# Mutating a nanobody against a LAGLIDADG homing endonuclease domain

A binder at this site has to accommodate hydrophobic and charged side chains that lie close together. The target's strands and helices present leucines and aromatic rings among lysines, glutamates and small polar groups, and covering the former risks stripping water from the latter without giving them new partners. The target is a homing endonuclease LAGLIDADG domain-containing protein from Leptosphaeria maculans, possibly a single domain of it, and the binder is a 117-residue nanobody.

Target sequence: MDAEGCFFVKSLYNKNNELRFVLGCQITQHSRDSLVMHKICSFFNCGRVEVSRMIYDNYVVTKLPDINKIIIPFFTKYPIRGSKRKEFECWVDVAKLMSSKAHLTKEGSEKILQTKLQMNTFRKEDGNN

Starting nanobody: QVQLQESGGGLVQAGGSLRLSCAASGSIDDGTTMGWYRQAPGKQRELVAVILGKVTLYADSVKGRFTISRDNAKNTVYLQMDSLRPEDTAVYYCNADDDEYPFRDYWGQGTQVTVSS

Predicted starting complex, target first:
Amino acid sequence: MDAEGCFFVKSLYNKNNELRFVLGCQITQHSRDSLVMHKICSFFNCGRVEVSRMIYDNYVVTKLPDINKIIIPFFTKYPIRGSKRKEFECWVDVAKLMSSKAHLTKEGSEKILQTKLQMNTFRKEDGNN
Amino acid sequence: QVQLQESGGGLVQAGGSLRLSCAASGSIDDGTTMGWYRQAPGKQRELVAVILGKVTLYADSVKGRFTISRDNAKNTVYLQMDSLRPEDTAVYYCNADDDEYPFRDYWGQGTQVTVSS
């Protein structure tokens, strides 16, 4: 399996009825290429490498300052194409909402959830199965 | 790995009601984001309703007419659709987030809802 990249918003709902979010991006590659992931981490000077299922390495960035200062500017300069571009734009909107502390209010949290769920529509829009 | 199966669609006159069901093959709980989407011919798929724990959200076009609910014991999510209008005509799809892989989600095959005037 070759390298795979994604932008994600993870919504978390705990037993105390608190809605929380993790904004992140991830690149996944087979572990035989693990040096590439560490080079990516050094290049951006942020993020971390995690091992998944003993055969995949994941480069993961979840800190909002790193997303705003490093990741978003990089992909603004080197634009993503296709349906991934629409997903990226929604992802950037979530970063803006979280930067303005919208996630600390009910209305803002609902807006973030709605924006995250709009990303799902772009995946199905391509007519897959 | 979750499989979703919608049911309950059909033909109904304007002003009528339908209840859609989405049965899941794997366990779902309050931490799983579940939603209903719809797609009319020639239009983009749009969010209709979402449920995550006690949080529910609705598209403005259906607010007050549609109600999403969850029965975790039956692994089923429902969409109660009241006061149906011809513009509600679409294929309705159920969606669930993946708990482990945040870039994955699961879709059902869809159920047709047709509202005649």
């Amino acid at each position: 399996m070759d390298a795979e990249g994604c932008f994600f918003v993870k919504s978390l709902y705990n037993k105390n009825n608190e809605l929380r979010f993790v904004l992140g991006c991830q690149i996944t590659q087979h572990s035989r290429d693990s040096l590439v992931m560490h080079k990516i981490c050094s290049f951006f000077n942020c993020g971390r490498v995690e091992v998944s299922r003993m055969i995949y390495d994941n480069y993961v960035v979840t800190k909002l300052p790193d997303i705003n200062k490093i990741i978003i500017p990089f992909f603004t300069k080197y634009p993503i194409r296709g349906s991934k571009r629409k997903e990226f734009e929604c992802w950037v909107d979530v970063a803006k909402l979280m930067s303005s502390k919208a996630h600390l209010t009910k209305e803002g949290s609902e807006k973030i959830l709605q924006t995250k769920l709009q990303m799902n529509t772009f995946r199905k829009e391509d007519g897959n199965n | 790995q979750v499989q979703l199966q919608e049911s309950g669609g059909g033909l109904v006159q304007a002003g009528g009601s339908l209840r859609l069901s989405c049965a899941a093959s794997g366990s779902i709980d309050d931490g799983t984001t579940m939603g209903w989407y719809r797609q009319a011919p020639g239009k983009q798929r749009e969010l209709v309703a979402v449920i995550l724990g006690k949080v529910t959200l609705y598209a403005d076009s259906v607010k007050g007419r549609f109600t999403i609910s969850r029965d975790n014991a039956k692994n089923t999510v429902y969409l109660q659709m009241d006061s149906l209008r011809p513009e509600d005509t679409a294929v309705y799809y159920c969606n669930a987030d993946d708990d482990e892989y945040p870039f994955r989600d699961y879709w059902g095959q869809g159920t047709q809802v047709t509202v005649s005037s």

All structures and rankings here come from prediction, and no binding has been measured. Residues are numbered sequentially along each chain, without an antibody numbering scheme. Each candidate is made from the best design so far, called the parent, and compared with it. All mutations are in the binder.

## L57M

L57, in the binder's CDR2, rests against E110 and L113 on a target helix. This candidate replaces it with methionine, and it ranks far lower than the parent.

No reliable pose is predicted, so the methionine's contacts are unknown. Both side chains are hydrophobic, which suggests that leucine's compact, branched shape matters against this helix.

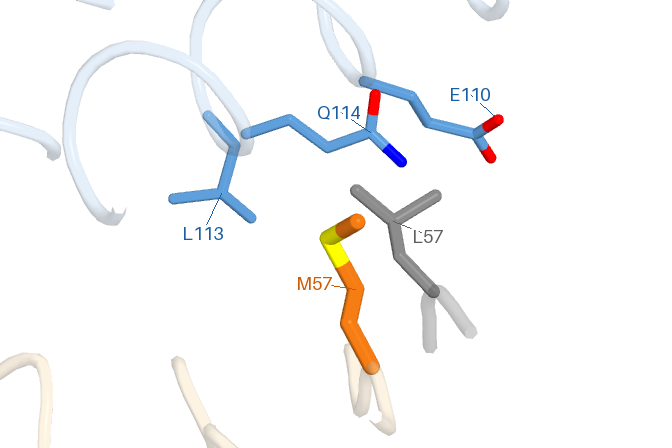
L57M near target E110, L113 and Q114, with the old side chain in gray, the new one in orange and target residues in blue. Only one of the repeated predictions is pictured each time, with dashes for its possible hydrogen bonds; the text follows the consensus of the predictions, so the two can differ.

## G31S and F103I

G31 in CDR1, which only grazes target Y13, becomes serine. F103 in CDR3, which lies against target C6, becomes isoleucine. The pair ranks lower.

The binder cannot be placed with confidence. A hydroxyl may be unwelcome at position 31, or isoleucine may be a poor substitute for a flat ring, but the two effects cannot be separated.

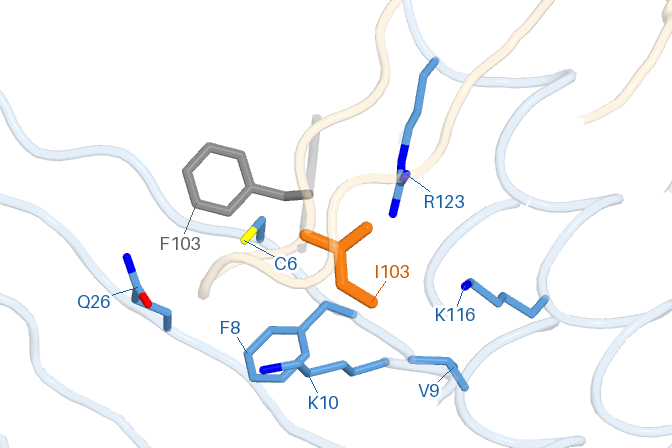
F103I among target residues including C6, F8, K116 and R123.

## L57Y

Tyrosine now takes the place of the CDR2 leucine that meets target E110 and L113. The candidate ranks far below the parent.

It has no dependable pose. Since a flexible chain and a large ring both fare badly here, the likely requirement is a close fit to leucine's size and shape.

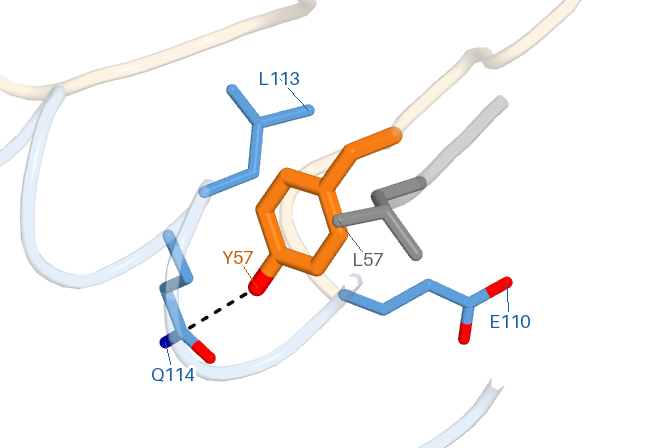
L57Y beside target E110, L113 and Q114.

## K54G

K54 in CDR2 hydrogen-bonds through its backbone to target Y13 and touches target N17. Changing it to glycine leaves the ranking about the same, and the parent is kept.

G54 only brushes Y13, and the binder shifts. Its L52 gains contact with target S11, F21 and L113, while its framework residue Y37 loses hydrogen bonds to target N120 and the L117 backbone, along with contact to T121. These gains and losses may roughly cancel.

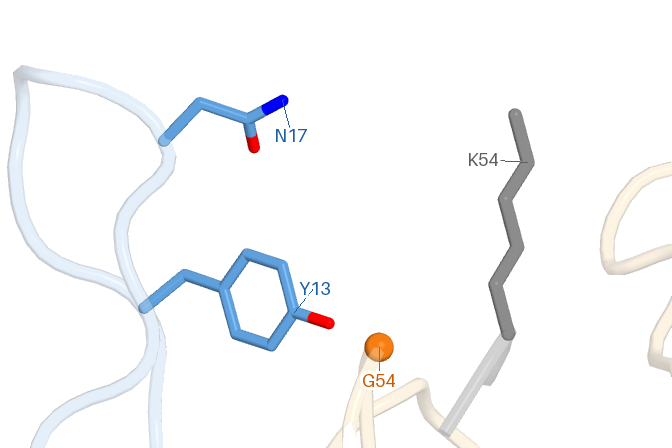
K54G near target Y13 and N17.

## D97E

D97 in CDR3 forms a salt bridge with target K116, and glutamate extends the same charge by one methylene. This candidate ranks about level with the parent and is not carried forward.

E97 keeps the bridge and adds one to target K10, which also gains a hydrogen bond from the backbone of binder D98. Elsewhere, binder Y37 loses its hydrogen bond to the target L117 backbone, and binder N95 loses its bond to target N120. Those losses may offset the gain, and an extra salt bridge often adds little where water competes for the charges.

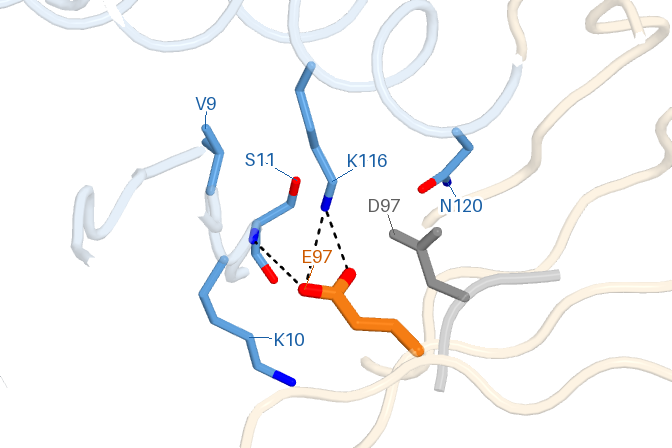
D97E with target V9, K10, S11, K116 and N120.

## G53I

G53 in CDR2 makes marginal contact with target Y13. With isoleucine in its place, the design ranks lower.

The prediction settles on no trustworthy pose. Glycine permits backbone angles that other residues disfavor, so the loop may depend on that freedom, or it may lack room for a side chain.

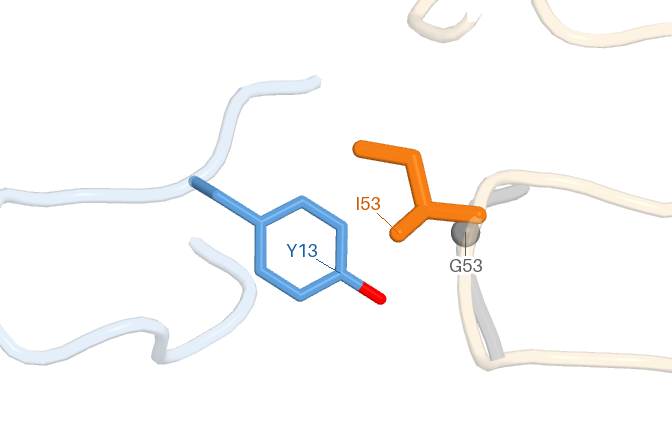
G53I next to target Y13.

## D30W

D30 in CDR1, at the fringe of target Y13, is replaced by tryptophan. The result ranks far lower.

No confident placement supports a stack between the new ring and Y13. The bulky, rigid indole may not fit this edge of the interface, although there are no contacts to confirm it.

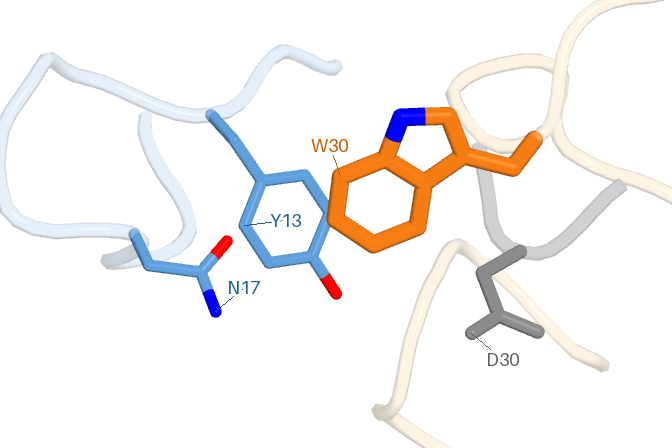
D30W near target Y13 and N17.

## D30I and G31A

The CDR1 neighbors D30 and G31, each only skimming target Y13, become isoleucine and alanine. The candidate ranks higher and becomes the parent.

I30 now sits against target Y13, and A31 against S11 and Y13. The pose shifts, bringing binder V50 onto target L113 and binder L52 onto target S11 and F21. Framework Y37 gives up its hydrogen bonds to target L117 and N120 and its contact with T121. Nonpolar side chains of modest size plausibly cover the tyrosine ring better than a carboxylate and a bare backbone do. Neither mutation can be credited alone.

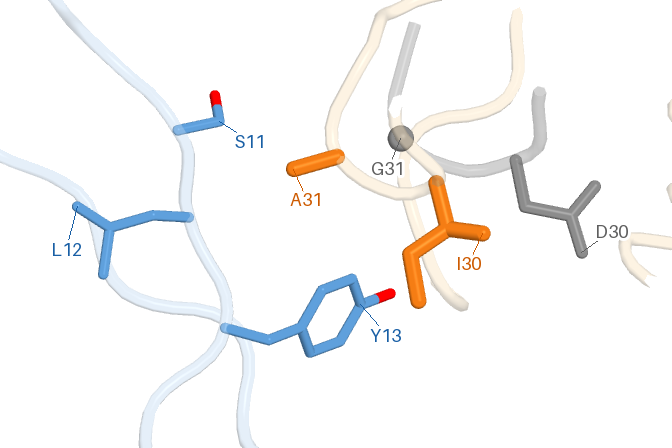
D30I and G31A alongside target S11, L12 and Y13.

## L57E and D99T

In the new parent, L57 contacts target E110, L113 and Q114. D99 in CDR3 lies against target K10, forms a salt bridge with K116 and hydrogen-bonds to the S11 backbone. Mutating them to glutamate and threonine, respectively, gives a design that ranks far lower.

Its pose is uncertain. Glutamate would put a negative charge near target E110 in place of a hydrophobic contact, and threonine cannot form the salt bridge. Either could explain the drop.

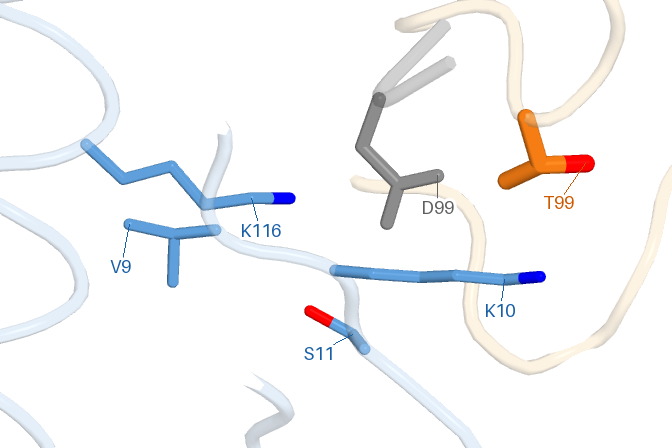
D99T, with the variant laid onto the parent's pose, near target V9, K10, S11 and K116.

## G53S

G53 in CDR2, still just within reach of target Y13, is changed to serine. This ranks far below the parent.

No credible pose emerges. A small polar residue and a larger hydrophobic one have now both lowered the ranking, which points to a need for glycine itself, perhaps to shape the CDR2 turn.

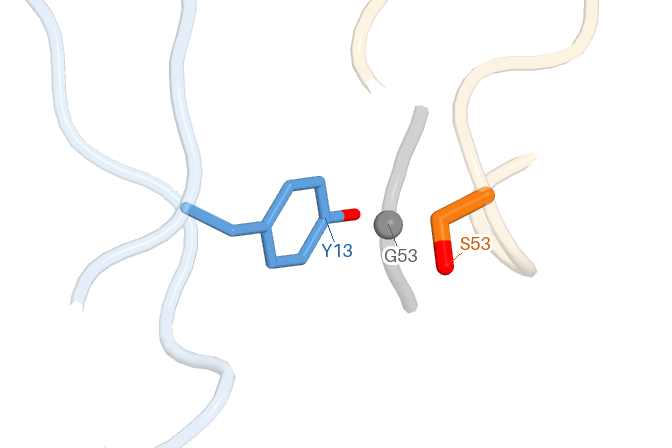
G53S beside target Y13.

## L52E and Y101E

L52 in CDR2 nestles among target S11, L19, F21 and L113. Y101 in CDR3 hydrogen-bonds to target E4 and touches C6. Both become glutamate, and the candidate ranks far lower.

The complex is not confidently modelled. In the parent's arrangement, E52 would bury a charge in a largely hydrophobic patch, and E101 would face the like charge of target E4. Both are plausible costs, and their shares are unknown.

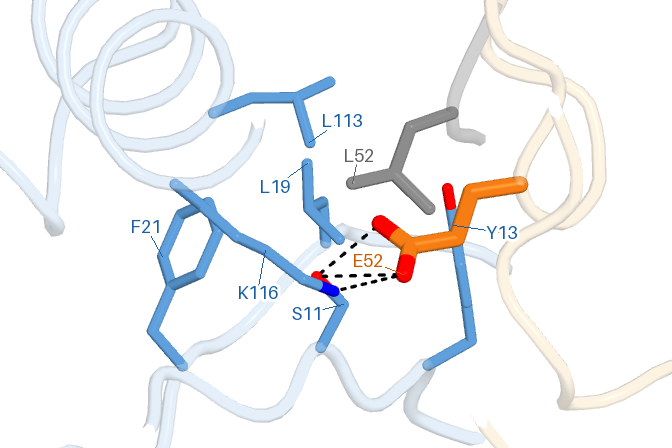
L52E among target S11, Y13, L19, F21, L113 and K116.

## V55N

V55 in CDR2 leans on S109 and E110 of the target helix. Asparagine, similar in size but polar, replaces it. The design ranks far lower than its parent.

Its placement is unreliable. Target L19 and L113 are nearby, so an amide here may shed water without finding enough hydrogen-bond partners in return.

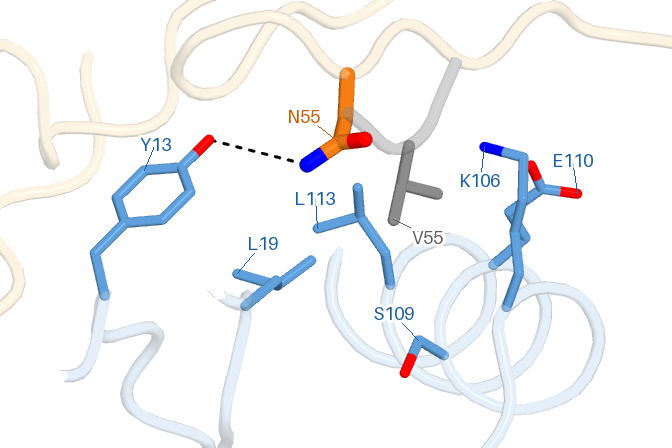
V55N near target residues including L19, S109, E110 and L113.

## V55I

The same valine, in contact with target S109 and E110, is enlarged by one carbon to isoleucine. This candidate ranks higher and is the new parent.

I55 keeps both contacts and also reaches target L19, F21 and L113, spanning strand and helix. Binder A31 trades its packing against target S11 for a backbone hydrogen bond, and binder V50 loses contact with target L113. Isoleucine probably fills the hydrophobic patch more completely while keeping valine's branching, a reading that also fits the asparagine result.

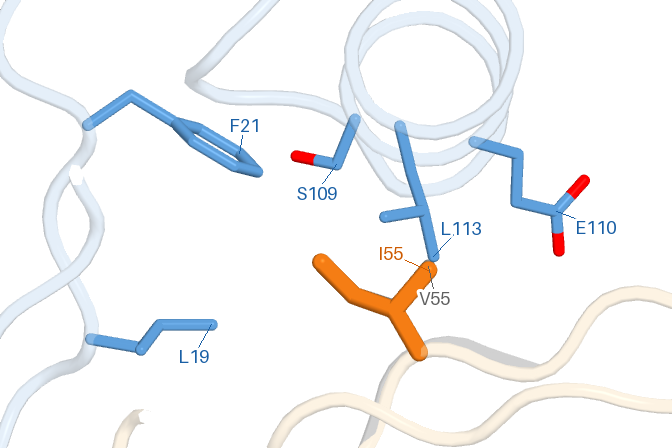
V55I with target L19, F21, S109, E110 and L113.

## A31S and E100Q

A31 in CDR1 touches target L12 and Y13 and hydrogen-bonds through its backbone to S11. E100 in CDR3 rests on target K10. With serine at 31 and glutamine at 100, the candidate ranks far lower.

No pose is predicted with confidence. Serine adds polarity to a nonpolar contact, while glutamine removes a negative charge beside a lysine. Both candidates carrying S31 rank below their parents, but each has a second mutation, so serine's role remains unproven.

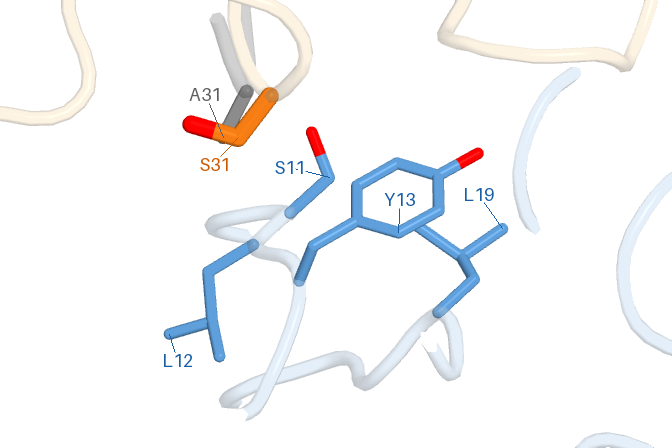
A31S near target S11, L12, Y13 and L19.

## D97Q

In the current parent, D97 in CDR3 hydrogen-bonds to target N120 and no longer has its original salt bridge to K116. Glutamine replaces it with a longer, neutral side chain. The design ranks higher, and the mutation is carried forward.

Q97 keeps the bond to N120. Binder D105 gains a hydrogen bond to target N120 and a backbone bond to target N129, and binder V50 regains target L113, while binder D99 loses packing against target K116. Position 97's own contacts do not explain the gain. Glutamate, of similar length, made little difference in the starting design, so a neutral amide may be easier to bury here or may let nearby D105 settle.

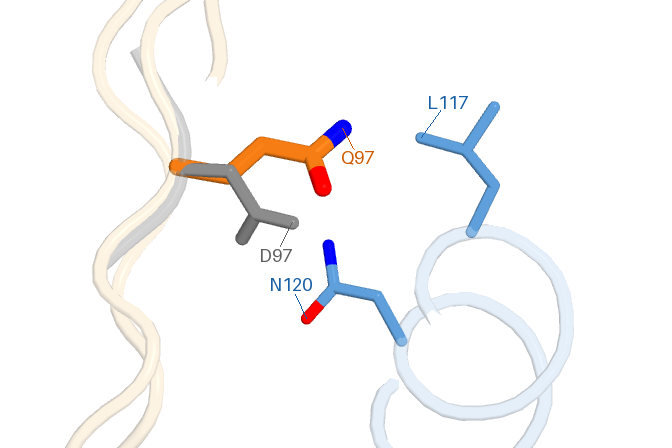
D97Q beside target L117 and N120.

## T56M and F103V

T56 in CDR2, in slight contact with target E110, becomes methionine. F103 in CDR3, which lies against target C6, F8 and R123 and makes a backbone hydrogen bond to N129, becomes valine. Together they rank far lower.

M56 still only grazes E110, whereas V103 retains just the R123 contact. Binder E100 also loses its packing and salt bridge with target K10, and binder D105 loses its hydrogen bond to target N120. The contacts point to loss of the aromatic ring, in keeping with the earlier F103I candidate, though neither isolates position 103.

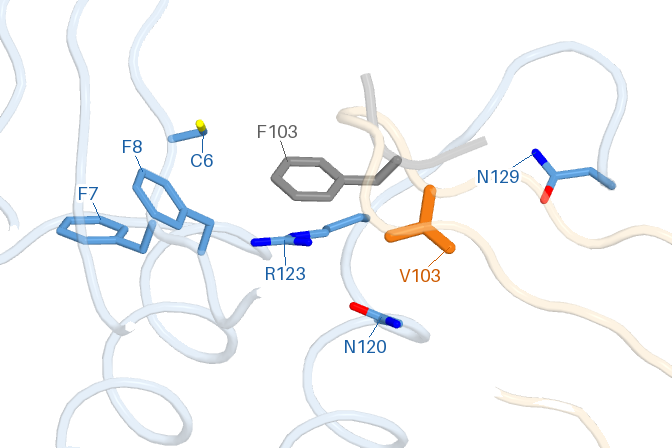
F103V among target residues including C6, F8, R123 and N129.

## R104Q

R104 in CDR3 has only a glancing contact with target N129. Exchanging it for glutamine leaves the ranking essentially unchanged, so the parent stays.

Q104 lightly touches target K124. The backbone of binder F103 gains a hydrogen bond to K124, while that of binder D105 loses its bond to target N129. The arginine's charge appears to matter little at this peripheral position.

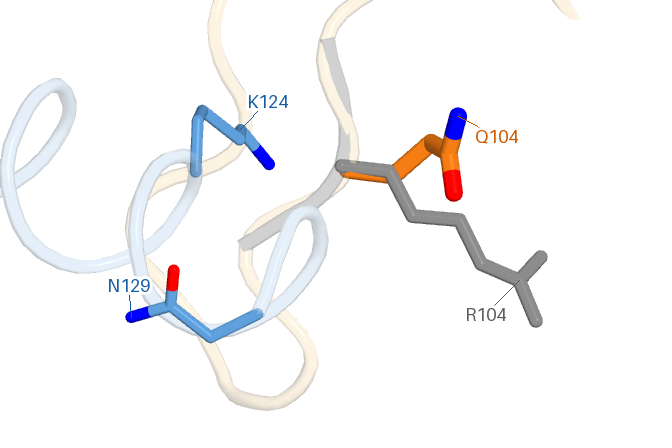
R104Q near target K124 and N129.

## Y101N and P102E

In CDR3, Y101 sits against target E4 and C6, and P102 just reaches target N129. They become asparagine and glutamate, respectively. The candidate ranks lower.

Neither new residue holds a consistent contact with the target, and binder E100 loses its packing against target K10. Removing the tyrosine takes away contact surface, and removing the proline may loosen the loop. Either or both could be responsible.

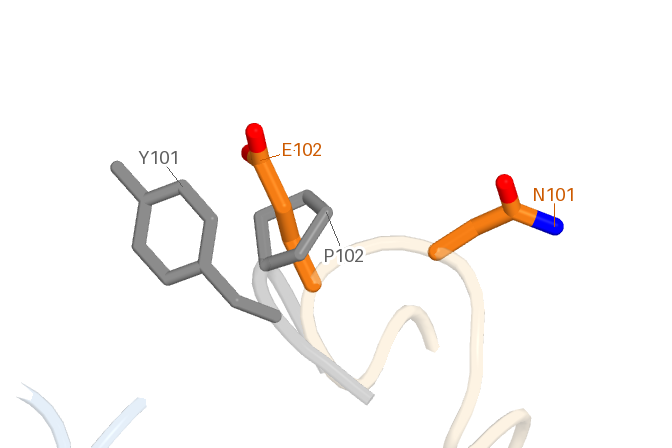
Y101N and P102E, with the parent laid onto the new pose and no target residue close enough to be drawn.

## The design with D30I, G31A, V55I and D97Q

The best design overall carries D30I, G31A, V55I and D97Q. It ranks far higher than the starting nanobody, and its predicted interface is moderately confident.

Final nanobody: QVQLQESGGGLVQAGGSLRLSCAASGSIDIATTMGWYRQAPGKQRELVAVILGKITLYADSVKGRFTISRDNAKNTVYLQMDSLRPEDTAVYYCNAQDDEYPFRDYWGQGTQVTVSS

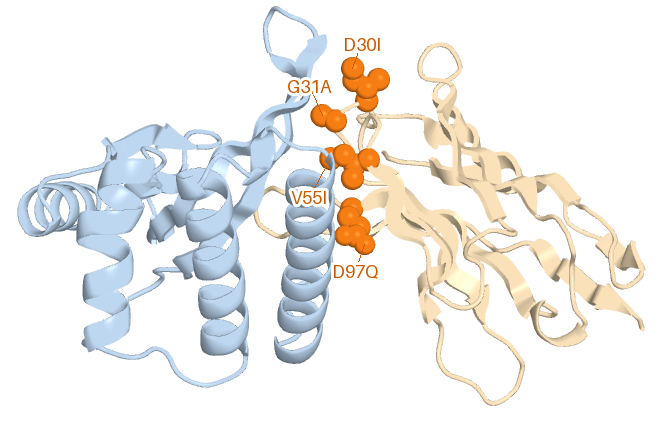
The whole final complex, with the target in pale blue, the binder in pale orange and the side chains that differ from the start as orange spheres.

## What the target wants from a binder

The predictions favor branched aliphatic side chains in CDR2. Binder L52 and I55 cover the patch formed by target L19, F21 and L113, while V50 and L57 extend the contact along the target helix. In CDR1, they favor small to medium nonpolar residues, with I30 and A31 together meeting target Y13.

In CDR3, the favored chemistry is mixed. The binder's acidic D99, E100 and D105 pair with target K116, K10 and K124, respectively, and a neutral glutamine at 97 hydrogen-bonds to target N120. The rings of binder Y101 and F103 cover the strand around target C6. Support for these acids and rings comes from modelled contacts and, except for D105, paired mutations, so their individual roles are less certain.

The predictions argue against polar or charged residues in the hydrophobic CDR2 contact, even a conservative replacement of L57, a side chain at G53, and tryptophan at position 30. Candidates that remove the contacting CDR3 rings or the charges at 99 and 100 also rank lower. Binder positions 54 and 104 tolerate the mutations tried, without a gain in predicted binding.